# An antibody Fv against a HicB family protein

The surface this antibody covers, on a HicB family protein from Bacillota, combines strands, proline-rich loops and one side of a helix. Exposed nonpolar side chains lie among numerous acidic ones. All structures and binding outcomes described here are inferred by computation, and none has been measured.

Target sequence: MKVMYPALFEKEDSRYNVTFPDLPEAITCGDTLEQAIEMAKECLGLCLDVRKENKEEIPVMSDPSRINCANGTFVMMIEFDSIDFNKRYNKKAIRKNVTIPAWLNELAEEKNVNFSNVLQNALMKKLNI

Starting Fv: VH: EVQLVESGGGLVKPGGSLRLSCAASGFTSGNIWMHWVRQTPEKRLEWVATINLLTDKKYFPDSVKGRFTISRDNAKNSLYLQMNSLRAEDTAVYYCARMEISLRSSGTGGMDVWGQGTTVTVSS VL: DIVMTQTPLSLSVTPGQPASISCKSSQRLNLREGPDILNWYLQKPGQSPQLLIYYASNRASGVPDRFSGSGSGTDFTLKISRVEAEDVGVYYCMQSFRYPYTFGGGTKVEIK

Predicted starting complex, target first:
Amino acid sequence: MKVMYPALFEKEDSRYNVTFPDLPEAITCGDTLEQAIEMAKECLGLCLDVRKENKEEIPVMSDPSRINCANGTFVMMIEFDSIDFNKRYNKKAIRKNVTIPAWLNELAEEKNVNFSNVLQNALMKKLNI
Amino acid sequence: EVQLVESGGGLVKPGGSLRLSCAASGFTSGNIWMHWVRQTPEKRLEWVATINLLTDKKYFPDSVKGRFTISRDNAKNSLYLQMNSLRAEDTAVYYCARMEISLRSSGTGGMDVWGQGTTVTVSS
Amino acid sequence: DIVMTQTPLSLSVTPGQPASISCKSSQRLNLREGPDILNWYLQKPGQSPQLLIYYASNRASGVPDRFSGSGSGTDFTLKISRVEAEDVGVYYCMQSFRYPYTFGGGTKVEIK
Repeated sequence: MKVMYPALFEKEDSRYNVTFPDLPEAITCGDTLEQAIEMAKECLGLCLDVRKENKEEIPVMSDPSRINCANGTFVMMIEFDSIDFNKRYNKKAIRKNVTIPAWLNELAEEKNVNFSNVLQNALMKKLNI
Repeated sequence: EVQLVESGGGLVKPGGSLRLSCAASGFTSGNIWMHWVRQTPEKRLEWVATINLLTDKKYFPDSVKGRFTISRDNAKNSLYLQMNSLRAEDTAVYYCARMEISLRSSGTGGMDVWGQGTTVTVSS
Repeated sequence: DIVMTQTPLSLSVTPGQPASISCKSSQRLNLREGPDILNWYLQKPGQSPQLLIYYASNRASGVPDRFSGSGSGTDFTLKISRVEAEDVGVYYCMQSFRYPYTFGGGTKVEIK
């Protein structure tokens, strides 16, 4: 799922405060513009995940051309991509029990193969991600 | 510095309509949300409408959805609550309130300015 | 809807003594690592509500430091370290985390 929402950035001293007019609970900040953008992406993704989990509606984004910013604020469009978000921010690992031929296991252990890495790469390739 | 004054309350029969006004004075900027909150005779507080001043998006609880609408007139710095199909349970003091959403500098994420209220009585 | 439950319903406090009011929400009021979007209001007799505490623990401008808010997630507390006569009124907690926004039922504070 890929969606975008306008975010309001307000510079205060040396940091940026970020809010989303369409998602009032999505509030964050950063010490630099680059960090604030990354924090906004994480905040948006978390907000949308929680709303989906609670079966709440996901609002249609507001038209950024109709948002009039006060002095000292500006609008940036923040994208949420569910695959990218999970790769970057969901670090939970899950154990899977699998069976492989003994000869293959012996060879892989001899070569110090990281089974988890190989499995993850193969799954991503199979899923075209 | 920001002040809110409600008006337009009164006595109305069930099924009737009423339009409340909220005049703002002073300067407002930022991610500002304007609300109507009512206080019942039992002193319970109930949120009844919201409008975001940047996006014009509007929100209502199910108890008034479809019966109440919220609007604004930027030229007059005024907020309006149109109440239709009024019921006895809509009897309350109606407040308008301001909320600015920000982490620290100019906003509180809470209703930091309230008007004095206007009384609506719905009875036969 | 998020239900906000306040206890006690009323308090009778000797001047100078502490007071504590509980507010429990039926759901979490924060995103992970985000602020708890929980506010406290005081309505003094004959007045409109006024904001005391925002984001669970921050005092609004002009609020004396004898007021403090604490808690996170679903359990929140307002404390008054020494109750004064001017603190009489009804205290409400409120969440603005999820529509519909909801208030607690109120806690009336009186001087004994």

Binder residues carry H: for the heavy chain or L: for the light chain, and target residues have no prefix. Numbering is sequential along each chain and follows no antibody scheme. Each variant is made from, and compared with, the incumbent, meaning the best design so far.

## The Asp22 loop, the helix and Ile27

The first variant is H:K57H + L:L31F. In CDR-H2, H:Lys57 forms a salt bridge with Asp22 and a hydrogen bond to the Val60 backbone. In CDR-L1, L:Leu31 rests against Glu25 and the helix residues Leu46, Cys47 and Val50. Computed binding goes down sharply, and the Fv cannot be placed reliably. Histidine may be too short and too weakly charged for the bridge, or phenylalanine may crowd the helix, but the two effects cannot be separated.

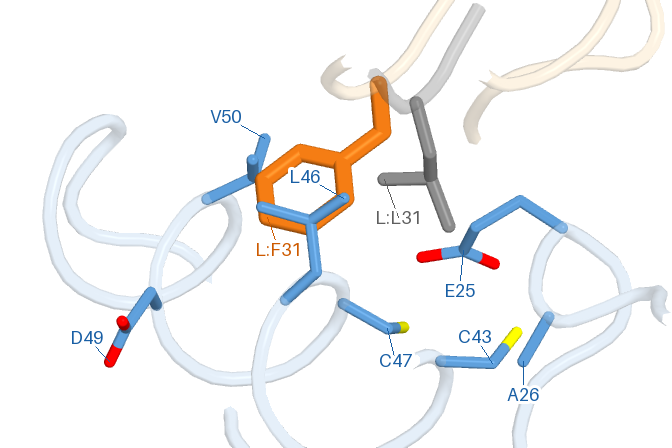
L:L31F laid onto the incumbent's pose near Glu25, Leu46, Cys47 and Val50, with the old side chain gray, the new one orange and target residues blue. In every panel, a dashed line is a polar contact in that particular model; some don't hold up in repeat predictions, and the text doesn't count them.

L:Y55W alters a CDR-L2 tyrosine that lies against Ile27. The change is predicted to be tolerated, with no clear gain, so the incumbent stays. Tryptophan also meets Ile27, suggesting that either ring serves, although H:Leu103 loses touch with Cys29 and L:Leu31 with Glu25.

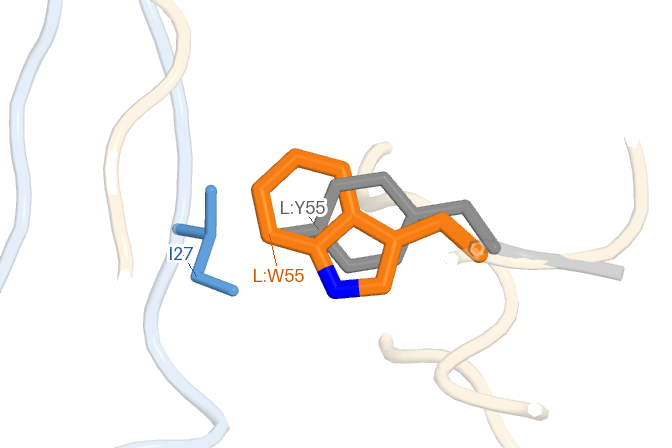
L:Y55W beside the target's Ile27.

## CDR-H3 and the target's strands

H:S105W replaces a serine that only grazes Glu12. This variant underperforms badly in silico and has no dependable binding geometry. A bulky indole may not fit this stretch of the loop.

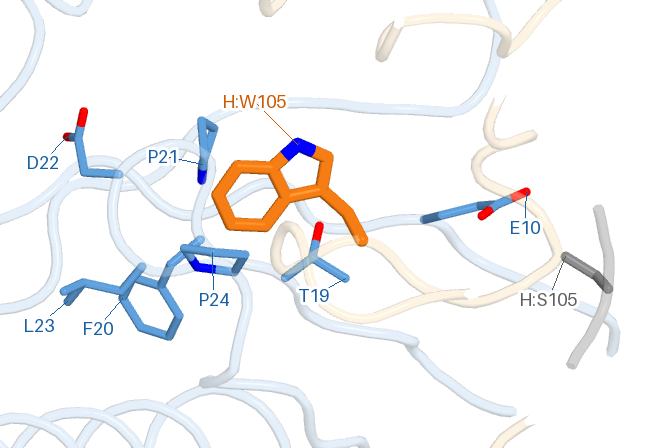
H:S105W overlaid on the incumbent's pose, with Glu10, Thr19, Pro21 and Pro24.

H:S105T + L:R98D changes the same serine together with a CDR-L3 arginine that lies against Glu56 and forms a salt bridge with it. The pair is predicted to be severely damaging, and its contacts are uncertain. Aspartate would plausibly repel Glu56, though the branched threonine could also contribute.

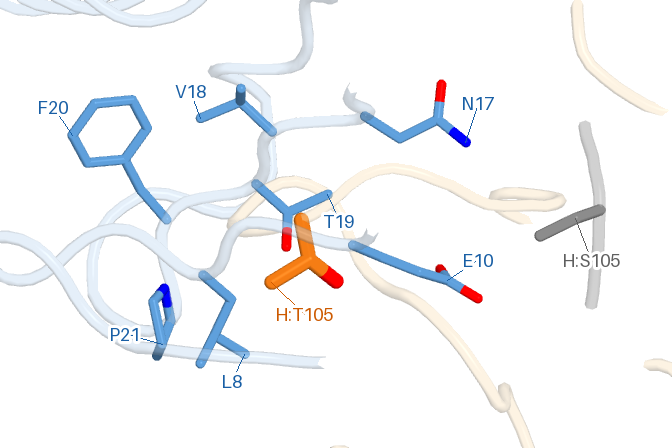
H:S105T laid onto the incumbent's pose near Leu8, Glu10, Asn17 and Thr19.

H:I101S acts on an isoleucine nestled against Thr19, Pro24 and Ile27. Computed binding falls steeply, leaving no trustworthy pose. A small, polar serine probably cannot cover this largely nonpolar patch.

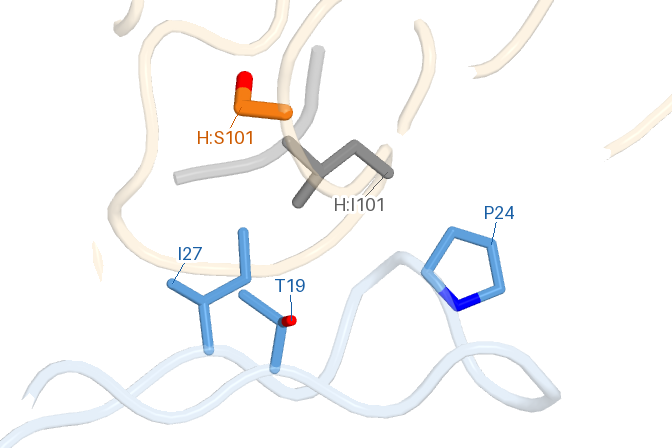
H:I101S overlaid on the incumbent's pose, with Thr19, Pro24 and Ile27.

H:R104S + H:S105R exchanges two neighbors, each in marginal contact with Glu12. The variant underperforms by a wide margin in silico, and its placement is unresolved. Net charge is unchanged, so the position of the long arginine seems to matter.

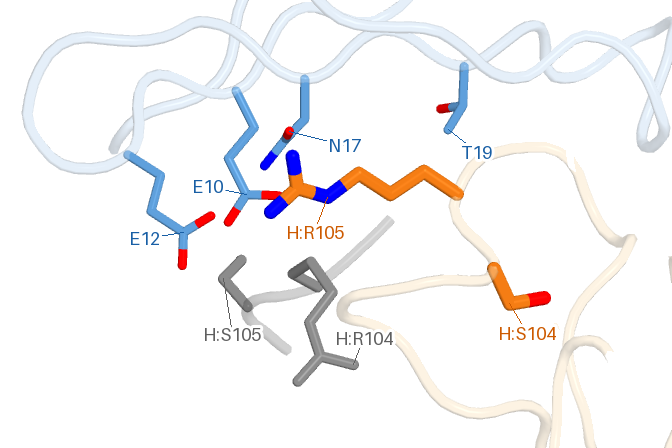
H:R104S + H:S105R laid onto the incumbent's pose beside Glu10, Glu12, Asn17 and Thr19.

H:S105H puts histidine in place of the serine at the edge of Glu12. Computed binding goes down, though less than with tryptophan, and again no reliable pose emerges. Every replacement tried here is larger than serine, which suggests limited room or a sensitive loop shape.

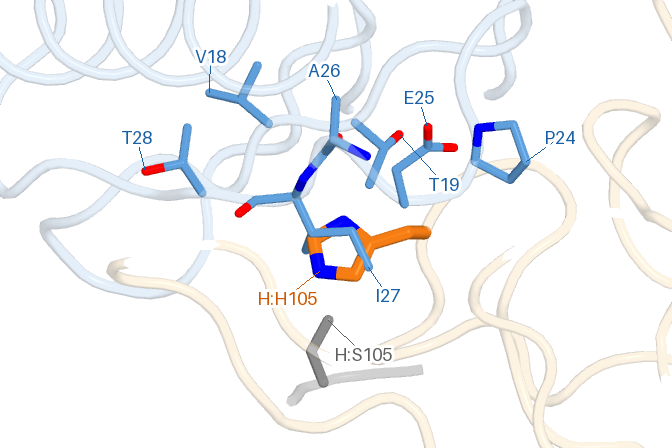
H:S105H overlaid on the incumbent's pose near Thr19, Pro24, Glu25 and Ile27.

## The acidic rim and its neighbors

H:R104S + L:R32G removes two arginines. H:Arg104 brushes Glu12, while L:Arg32 in CDR-L1 pairs with Glu42 and leans on Leu46. The variant strongly outperforms the start in silico and becomes the incumbent.

H:Ser104 hydrogen-bonds to Glu10, L:Gly32 scarcely reaches Leu46, and L:Leu31 gains Ala26. L:Glu33 no longer sits near the like-charged Glu42, while L:Ile37 loses Glu25 and L:Tyr55 loses Ile27. Glycine may let CDR-L1 relax away from repulsion, and the new hydrogen bond may help, but neither change is tested alone. Since H:R104S is accepted here, H:S105R is the likelier culprit in the earlier exchange.

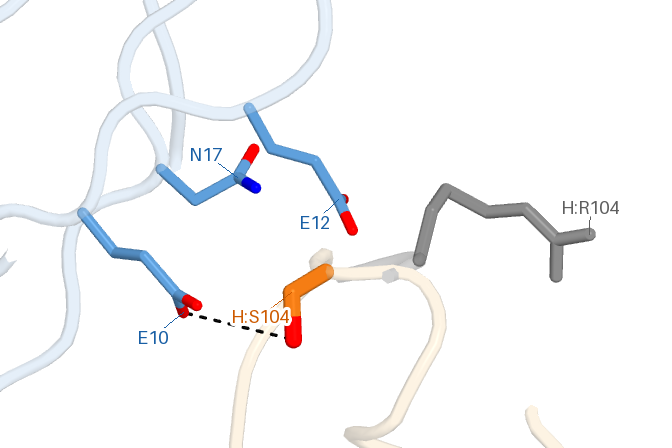
H:R104S with the target's Glu10, Glu12 and Asn17.

Next comes H:L103F + L:F97G. H:Leu103 lies across Asn17, Ile27, Thr28 and Cys29, and L:Phe97 in CDR-L3 covers Glu25. Computed binding drops greatly. The pose shifts, neither new residue keeps a stable target contact, and the hydrogen bond from H:Ser105 to Glu12 is among the other losses. Added bulk on the strand, the missing ring over Glu25, or both could be responsible.

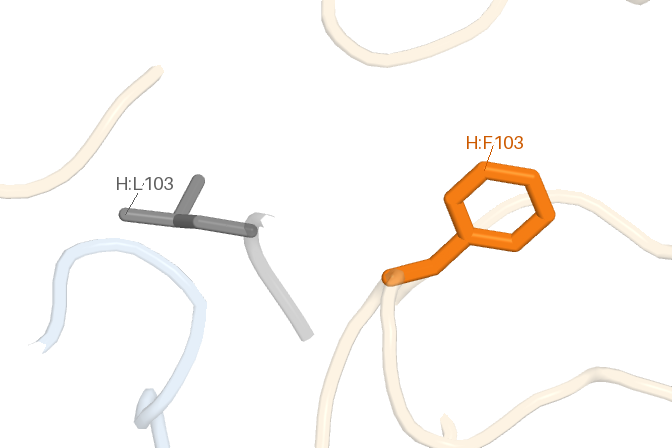
H:L103F with the old binder laid onto the new pose, and no target residue near enough to draw.

L:Y99E replaces a CDR-L3 tyrosine that by now only skims Pro24. The change is predicted to be advantageous and is carried forward. L:Glu99 lies near Glu57, a normally unfavorable pairing, and L:Arg98 gains contact with Arg51. These contacts do not readily explain the improvement.

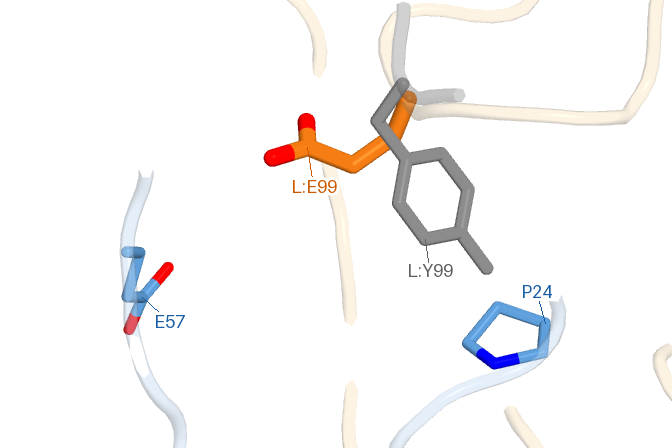
L:Y99E with the target's Pro24 and Glu57.

## Heavy-chain packing from Pro21 to Cys29

H:T55F changes a CDR-H2 threonine that touches Pro21 and Ser62. It underperforms the incumbent in silico. Yet phenylalanine keeps both partners and adds Pro6, Asp22 and Ile67, while H:Asp56 gains a salt bridge with Arg66. The contacts leave the loss unexplained, a reminder that touching more of the target need not improve a design.

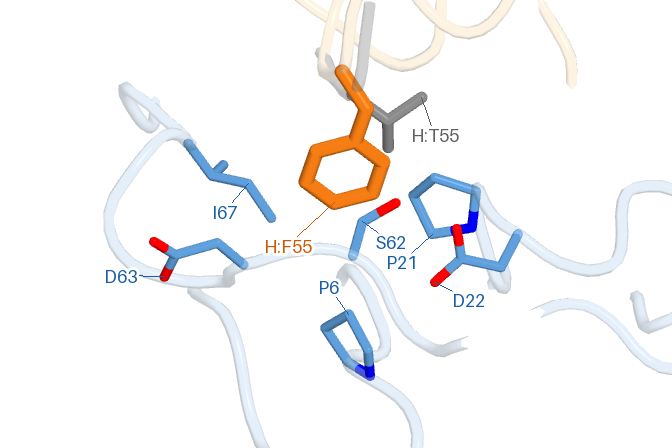
H:T55F among Pro6, Pro21, Asp22, Ser62 and Ile67.

H:I101F returns to the isoleucine that now rests on Pro24 and Ile27. Computed binding goes down, although the ring reaches the same residues. Taken with the serine result, this suggests that the patch suits a nonpolar side chain of isoleucine's size and shape.

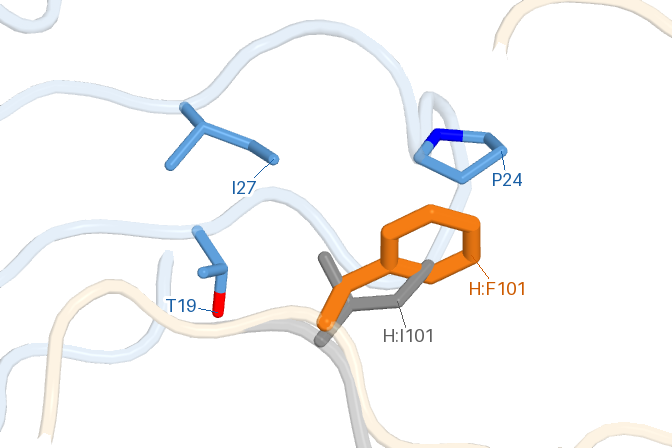
H:I101F beside Thr19, Pro24 and Ile27.

H:L103D introduces a charge where leucine spans Asn17, Ile27, Thr28 and Cys29. This is predicted to be damaging. Aspartate retains Asn17 and Ile27 but gives up Thr28 and Cys29. It probably covers the strand less well, and its carboxylate is costly to remove from water.

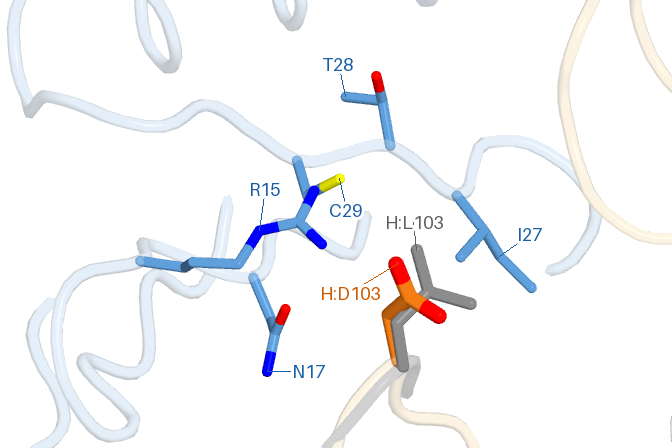
H:L103D with Arg15, Asn17, Ile27, Thr28 and Cys29.

## Around Glu25 and the outer loops

L:I37F alters a CDR-L1 isoleucine whose only partner is now Ile27. Computed binding goes up, making this variant the incumbent. Phenylalanine reaches both Glu25 and Ile27, and L:Tyr55 regains Ile27, while H:Ile101 loses Ile27 and H:Leu103 loses Asn17. The broader ring likely fills space that isoleucine leaves open.

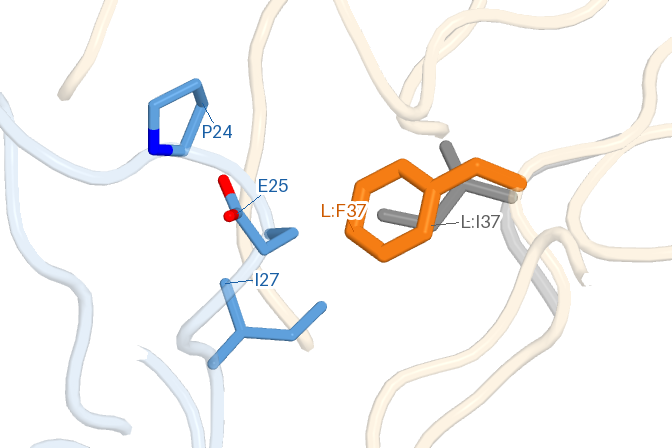
L:I37F beside Pro24, Glu25 and Ile27.

H:K57Q replaces the lysine that bridges to Asp22 and hydrogen-bonds to the Val60 backbone. Computed binding is about level, and the incumbent keeps its lysine. Glutamine lies against Asp22 and hydrogen-bonds to it, while H:Leu54 picks up Leu8 and H:Ile101 picks up Ile27. A neutral hydrogen-bond donor can apparently stand in for the charge.

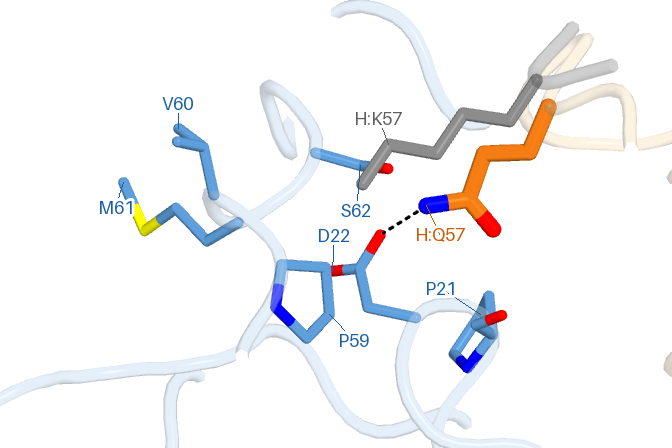
H:K57Q with Pro21, Asp22, Val60 and Ser62.

H:S29I + L:R98L changes a CDR-H1 serine touching Ala70 and the arginine that now bridges to Glu25 and Glu56, close to the like-charged Arg51. The combination is predicted to be highly damaging. H:Ile29 finds no consistent partner, and L:Leu98 meets the target's Pro101, outside the original site, implying that the Fv has moved. Loss of the salt bridges is a plausible cause, though H:S29I may share the blame.

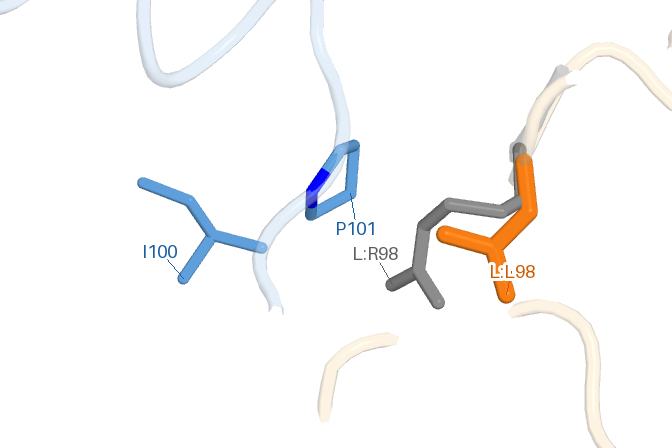
L:R98L near the target's Ile100 and Pro101, with the old binder laid onto the new pose.

## The whole interface

The best design overall carries H:R104S + L:R32G + L:I37F + L:Y99E. It far outperforms the start in silico, and its interface is modelled with confidence.

Final Fv: VH: EVQLVESGGGLVKPGGSLRLSCAASGFTSGNIWMHWVRQTPEKRLEWVATINLLTDKKYFPDSVKGRFTISRDNAKNSLYLQMNSLRAEDTAVYYCARMEISLSSSGTGGMDVWGQGTTVTVSS VL: DIVMTQTPLSLSVTPGQPASISCKSSQRLNLGEGPDFLNWYLQKPGQSPQLLIYYASNRASGVPDRFSGSGSGTDFTLKISRVEAEDVGVYYCMQSFREPYTFGGGTKVEIK

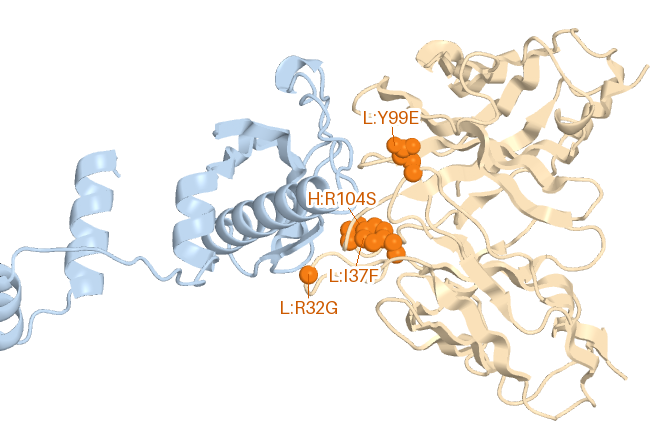
The whole final complex, with the target pale blue, the binder pale orange and side chains that differ from the start as orange spheres.

The predictions favor well-fitted nonpolar coverage of the target from Pro24 to Cys29. Medium aliphatic side chains suit H:101 and H:103, and L:Leu31 extends that coverage onto the helix. Aromatic rings at L:37, L:55 and L:97 cover Glu25 and Ile27, with the clearest evidence for phenylalanine at L:37.

At the acidic rim, they favor lysine or glutamine at H:57 facing Asp22, and a small serine at H:105 beside Glu12. Arginine at L:98 appears worth keeping, as does serine at H:104 together with glycine at L:32, though both conclusions rest on paired changes. Glutamate at L:99 is preferred to tyrosine for reasons that remain unclear.

The predictions argue against bulk at H:105, phenylalanine at H:55 or H:101, and polar replacements for the aliphatic residues of CDR-H3.